# Minibinder substitutions against a MarR family regulator

The target was a DNA-binding transcriptional regulator of the MarR family from Alicyclobacillaceae.

Target sequence: MMHSAISEEQVRTFEEVLTKLSRVLQAHSPIKRFGLTPTQAYLLRHLYQEGKTKASDLARVADLSPGAVTQVCDELVKMQMVERKRSQEDRRVVFHEITNKGFEILSGLQQERCNIARQLLTELGSEDAEQFIRLMGRVVEFMEMQPIERKTRQTTDISS

Starting binder: SDFELIRAFHAENGSSKYRAKIRAAKSPEERRRLRAEYKQRVKAAGATLKNPEHRRAFESLNLQ

A model of the two together, with the target as the first chain:
Amino acid sequence: MMHSAISEEQVRTFEEVLTKLSRVLQAHSPIKRFGLTPTQAYLLRHLYQEGKTKASDLARVADLSPGAVTQVCDELVKMQMVERKRSQEDRRVVFHEITNKGFEILSGLQQERCNIARQLLTELGSEDAEQFIRLMGRVVEFMEMQPIERKTRQTTDISS
Amino acid sequence: SDFELIRAFHAENGSSKYRAKIRAAKSPEERRRLRAEYKQRVKAAGATLKNPEHRRAFESLNLQ
């Protein structure tokens, strides 16, 4: 069996399609309909997955300034999707934790994402959908094994 | 409540710990085993939830 080489046209077409896909997926994102910004949804999902988390850790994982994280967390608390709790060990430490309302909003968002996925896969048909999912899974697995180069922040210190 | 059961699941099975285990796994076989084990834990916990919408969201959010 002959091995086929990747052509320059395949590379160009892939990049073009990926760019268009990113734009279309963003345009159809249900996040705004649930009353959330992308950053709010990200932090809410993080709190769901990791449990209660300090503001400094939220700033780090979201790559946001401390002030920006404080503002986003204030908004989520005002919406009653997140609550603040003080550490028993050190009252200067405040944790953020997702509430039942926050979970319900996140659950609705995830259900709508699944509905959108169902529509897209139905358009492809079962056979093409199965192949598409398999190929995307291979790409994700490959990308997860690649090192992620982090710009310079590691070498300055932990102070911000 | 279903929310309390979900919180208990995350306290015991922290998804960041699971993902760290997957990244640290030394073979494809170990990764497959860890994924299968976690998937089984998610499905078992999901089965304890009373609200079907909560169960579907829980499984979807934790099996990504």

All structures and outcomes described here were predicted by computation, and none was measured in an experiment.

## S16K

Our calculations indicated that S16K favored complex formation, and this variant became the running best. In the binder's second helix, S16 had hydrogen-bonded to target E50, whereas the lysine lay against that glutamate. A positive charge may suit an acidic neighbor, although no salt bridge appeared. Binder P28 also gained a contact with target M145, so the benefit may not have been purely local.

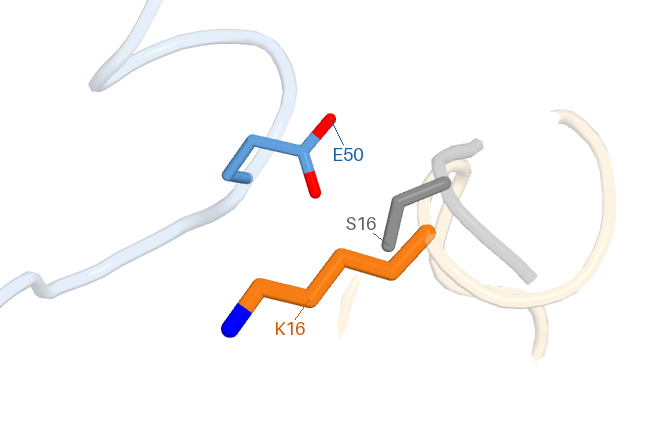
S16K beside target E50, with the old side chain in gray, the new one in orange and target residues in blue. These views use one predicted model apiece and draw its polar contacts as dashes; the discussion ignores those that don't recur across predictions.

## R23I, P28D and L61R

Following R23I, P28D and L61R, predicted binding was severely impaired, and the variant was dropped. It could not be placed reliably on the target. Binder R23 had made no lasting contact, P28 had touched target M145, and L61, in the fourth helix, had rested against target Y48 and Q110. Putting a charge in place of that leucine was a plausible cause, but the three substitutions were not tested separately.

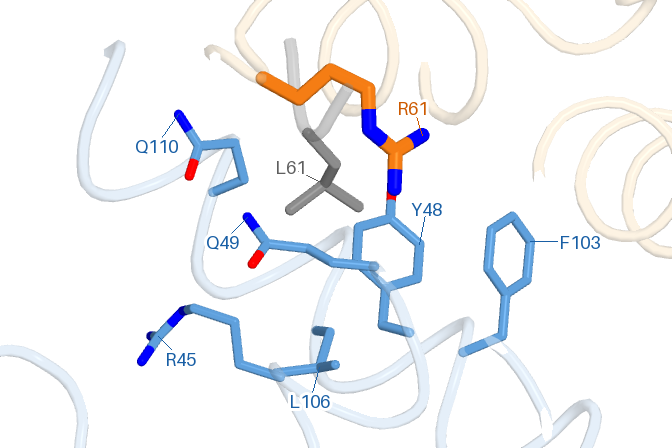
L61R with target R45, Y48, Q49, F103, L106 and Q110.

## F3E

With F3E installed, the design was predicted to be a far inferior binder and was set aside. In the binder's first helix, F3 had covered target I98, T99, N100 and F103, but with glutamate no dependable complex emerged. A carboxylate probably could not replace the ring's broad nonpolar surface, and would be costly to bury there.

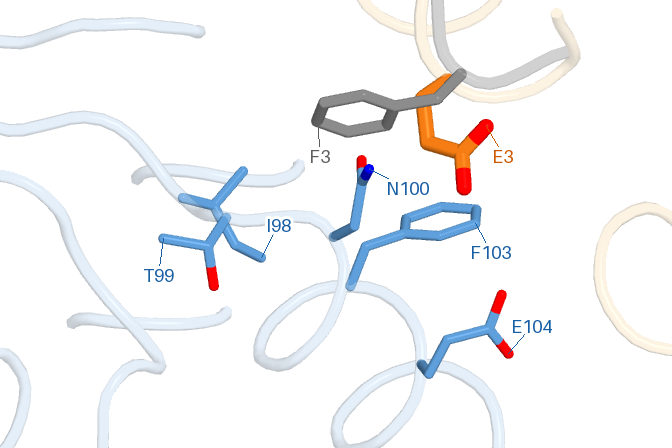
F3E with target I98, T99, N100, F103 and E104.

## F3Y

The predicted effect of F3Y on binding was roughly neutral, so the running best kept F3. The tyrosine still met target N100 and F103, but left I98 and T99 and hydrogen-bonded to E104 as the binder shifted. Binder R7 gained contacts with target N100 and F103, while binder N62 lost its hydrogen bond to target Y48. The gains and losses may have offset each other.

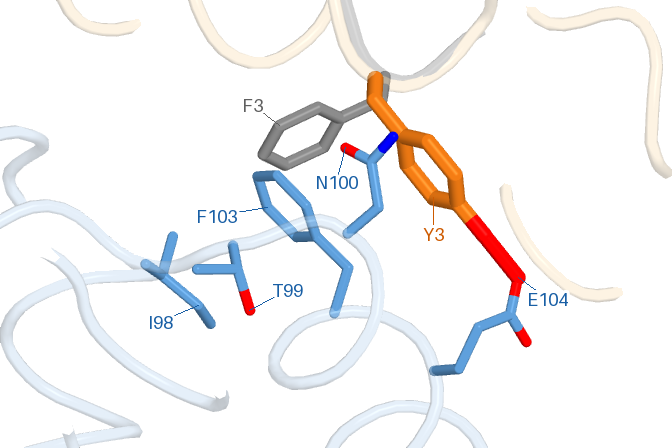
F3Y with target I98, T99, N100, F103 and E104.

## R7Y, H10V and R32F

Once R7Y, H10V and R32F were in the sequence, predicted affinity was lower, and none was retained. In the first helix, binder R7 had formed a salt bridge with target E97 and a hydrogen bond to the I98 backbone; tyrosine offered only a hydrogen bond to E97. Binder V10 touched target Q49 and E50, where histidine had touched Y48 and Q49. In the third helix, R32F removed a salt bridge to target E141, and binder R35 also lost its bridge to target E144. The missing charge pairs may have mattered, but no single substitution could be blamed.

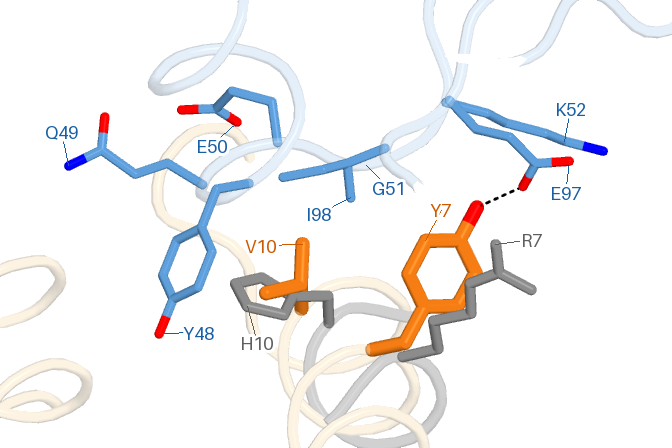
R7Y and H10V with target Y48, Q49, E50, G51, K52, E97 and I98.

## A57L

A57L appeared highly detrimental to predicted binding and was rejected. Binder A57, in the fourth helix, had sat against target S107, and the leucine variant gave no trustworthy arrangement of the two chains. The helices probably approached too closely here to admit a bulky side chain.

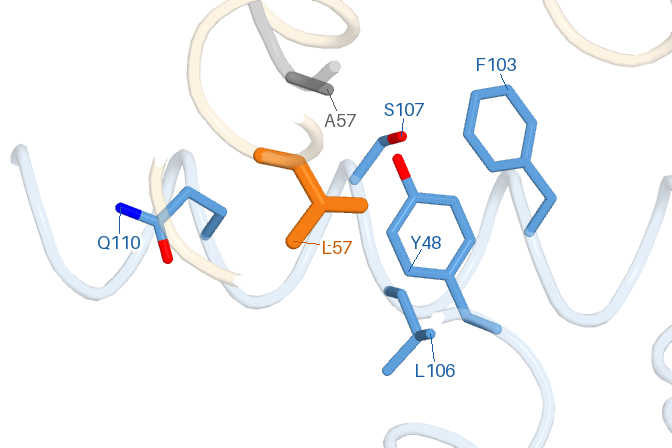
A57L with target Y48, F103, L106, S107 and Q110.

## H54F

Our calculations indicated that H54F disfavored complex formation, so histidine stayed. Both rings, projecting from the binder's fourth helix, touched target F103 and E104, but only histidine could hydrogen-bond to the glutamate. Binder F3 also lost contact with target I98. A site bordered by both aromatic and acidic residues seemed to prefer a polar ring.

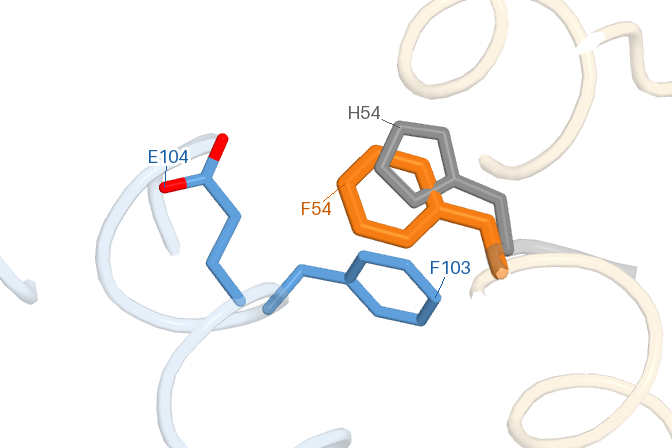
H54F with target F103 and E104.

## R35E

Following R35E, the modelled complex showed impaired binding, and arginine was kept. Binder R35, in the third helix, had formed a salt bridge with target E144. The substitution left two negative charges close together, probably turning an attraction into a repulsion.

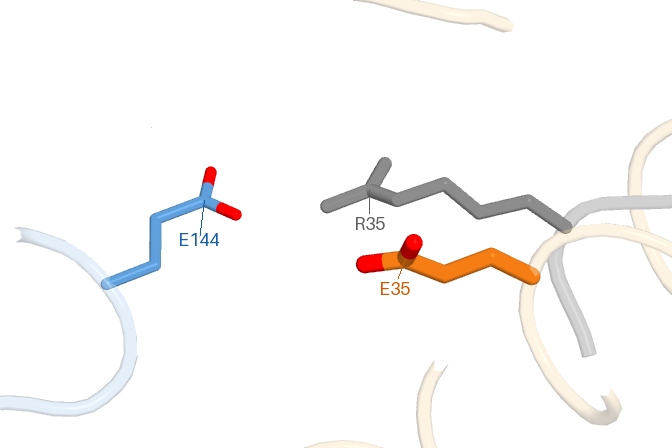
R35E beside target E144.

## N62D

With N62D installed, the design was predicted to be a superior binder and became the running best. At the end of the binder's fourth helix, asparagine and aspartate both touched and hydrogen-bonded to target Y48. A carboxylate can be a stronger hydrogen-bond acceptor than an amide, but the unchanged contacts did not account for the gain.

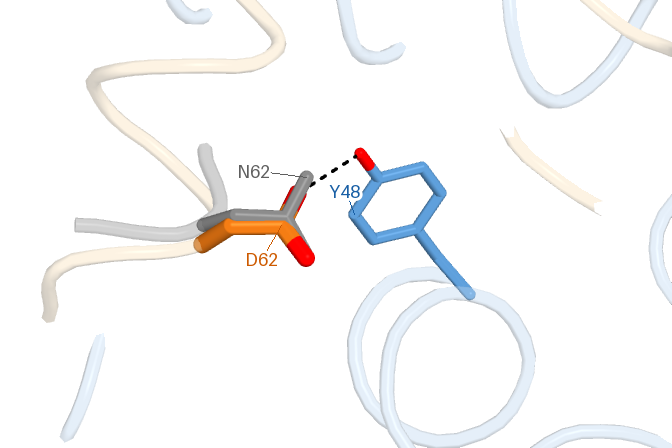
N62D beside target Y48.

## F3Y, S15P and D62T

The combined effect of F3Y, S15P and D62T on predicted binding was positive, and all three entered the running best. Binder Y3 again met target N100 and F103 and hydrogen-bonded to E104. In the second helix, S15P exchanged a hydrogen bond to the target Q49 backbone for close contact with that residue. Binder T62 only grazed target Y48, giving up the aspartate's hydrogen bond, while binder R7 gained a bond to the target I98 backbone.

Proline may have steadied the start of its helix, but credit could not be assigned. F3Y alone had been roughly neutral in an earlier background, and the other two were never isolated.

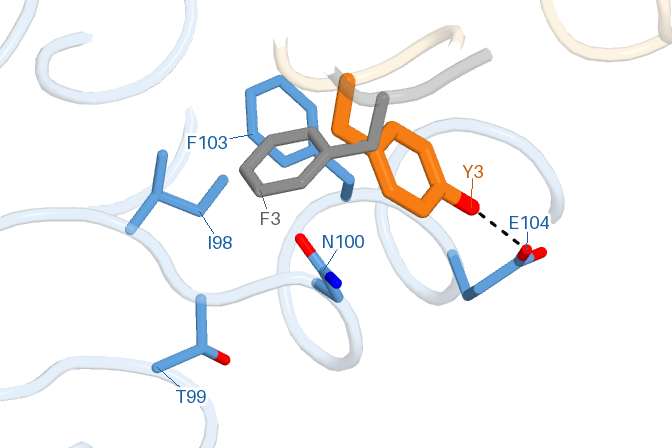
F3Y with target I98, T99, N100, F103 and E104.

## H10L

Once H10L was in the sequence, computed affinity was lower, and the variant was discarded. Binder H10 had touched target Y48 and Q49 and hydrogen-bonded to the Y48 backbone. Leucine kept only the nonpolar contact with Y48, which was apparently insufficient. Binder Y3 also moved its hydrogen bond from target E104 to the I98 backbone.

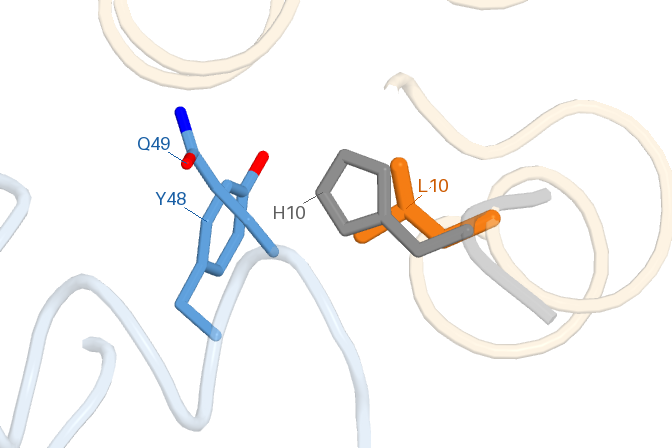
H10L with target Y48 and Q49.

## I6V

I6V appeared beneficial to predicted binding and joined the running best. Valine, one carbon smaller, preserved the isoleucine's contacts from the first helix to target Y48 and F103. Binder Y3 left target E104, settled against I98 and T99, and hydrogen-bonded to the I98 backbone. The smaller side chain may have let the helix seat more comfortably. A similar switch by Y3 had accompanied H10L, however, so that hydrogen bond alone did not guarantee a gain.

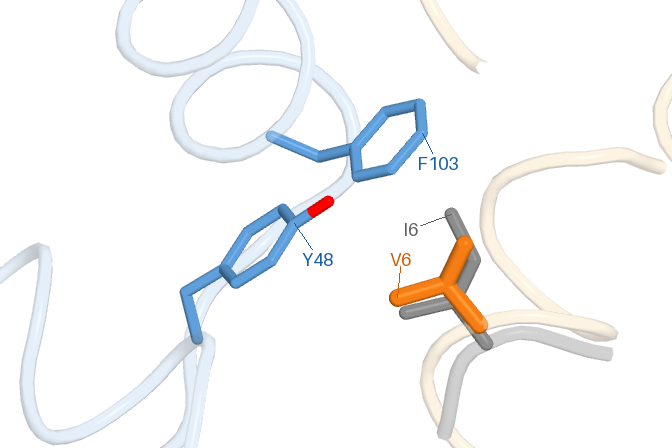
I6V with target Y48 and F103.

## K16P

Our calculations indicated that K16P disfavored complex formation, and lysine remained. By this stage, binder K16 hydrogen-bonded to target E50 through its backbone, while its charge lay near target R60. Proline still touched E50 and removed that like-charge pairing, but it has no backbone NH to donate. Losing the hydrogen bond and the positive charge beside E50 may have outweighed a new salt bridge between binder R19 and that glutamate.

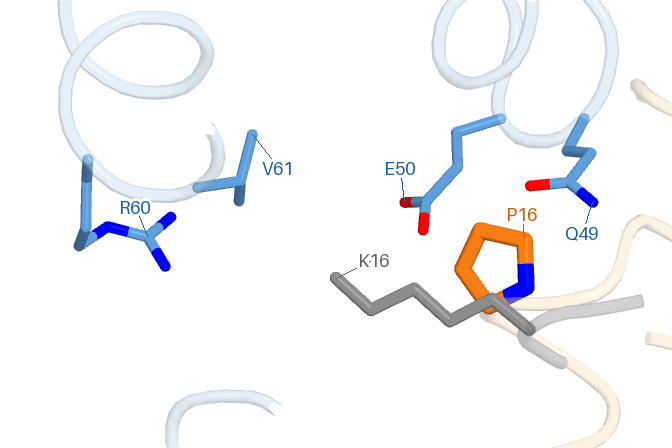
K16P with target Q49, E50, R60 and V61.

## Y3A

Following Y3A, predicted binding was impaired, so tyrosine was retained. Binder Y3 had spanned target I98, T99, N100 and F103 and bonded to the I98 backbone, whereas alanine reached only F103. Together with F3E, this suggested that the patch needed a large aromatic side chain, and that shrinking it was less damaging than introducing a negative charge.

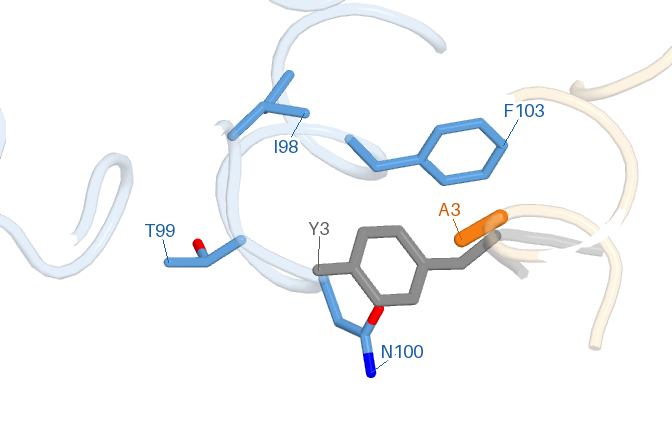
Y3A with target I98, T99, N100 and F103.

## H10R

With H10R installed, the design was predicted to be an inferior binder and was not carried forward. Arginine kept the hydrogen bond to the target Y48 backbone but touched G51 instead of Q49. Binder V6, P15 and K16 lost interactions with target Y48, Q49 and E50, respectively, although binder R19 gained a salt bridge to E50. The hydrogen bond was therefore not enough. Histidine's compact shape may have mattered too, since none of its replacements touched both Y48 and Q49.

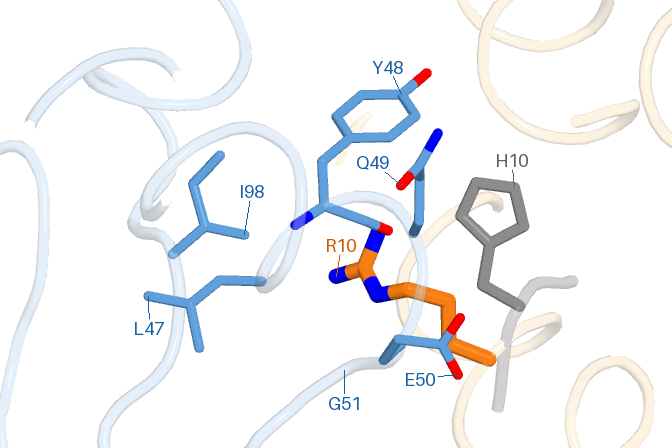
H10R with target L47, Y48, Q49, E50, G51 and I98.

## R56M

The predicted effect of R56M on binding was about neutral, and the running best was unchanged. Binder R56, in the fourth helix, had only brushed target Q111, while methionine lay against both Q111 and C114. These added contacts brought no clear benefit, perhaps because they were at the edge of the interface.

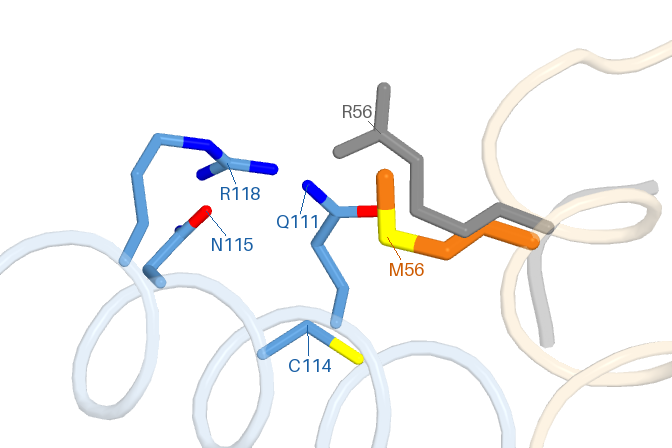
R56M with target Q111, C114, N115 and R118.

## The final design

The best design overall was the I6V variant, which also carried F3Y, S15P, S16K and, by way of aspartate, N62T. It was predicted to bind far better than the starting design, with a confidently modelled interface.

Final binder: SDYELVRAFHAENGPKKYRAKIRAAKSPEERRRLRAEYKQRVKAAGATLKNPEHRRAFESLTLQ

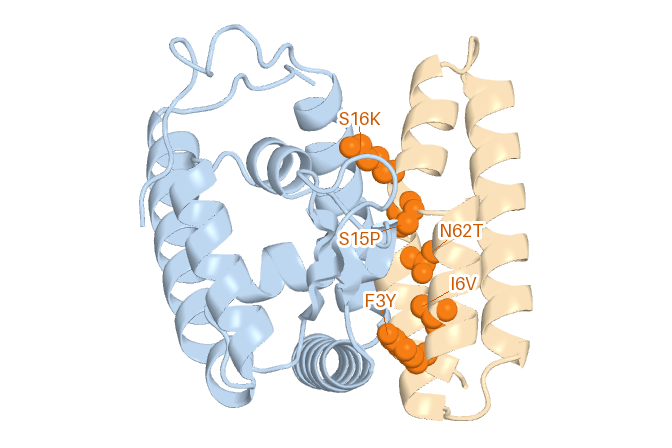
The whole final complex, with the target in pale blue, the binder in pale orange and side chains that differ from the start as orange spheres.

## What the predictions favored

The interface centered on target Y48 and F103, engaged by the binder's first and fourth helices. The predictions favored an aromatic ring at binder position 3, covering target I98 to N100 and F103, and a compact nonpolar valine at 6. They favored histidine at 10, against target Y48 and Q49, and at 54, against target F103 and E104. Binder position 57 seemed to need a small side chain facing target S107. Binder L61 contacted target R45, Y48, L106 and Q110, and R7 paired with target E97; both looked worth keeping, though neither was changed alone.

Around that core, the predictions favored lysine at binder position 16 beside target E50, and arginine over glutamate at 35. Binder P15 and T62 were supported only as part of a combination, and position 56 accepted either residue tried. The substitutions most clearly to avoid were a negative charge at 3 and bulk at 57. Alanine at 3, leucine or arginine at 10, proline at 16 and phenylalanine at 54 carried smaller predicted costs.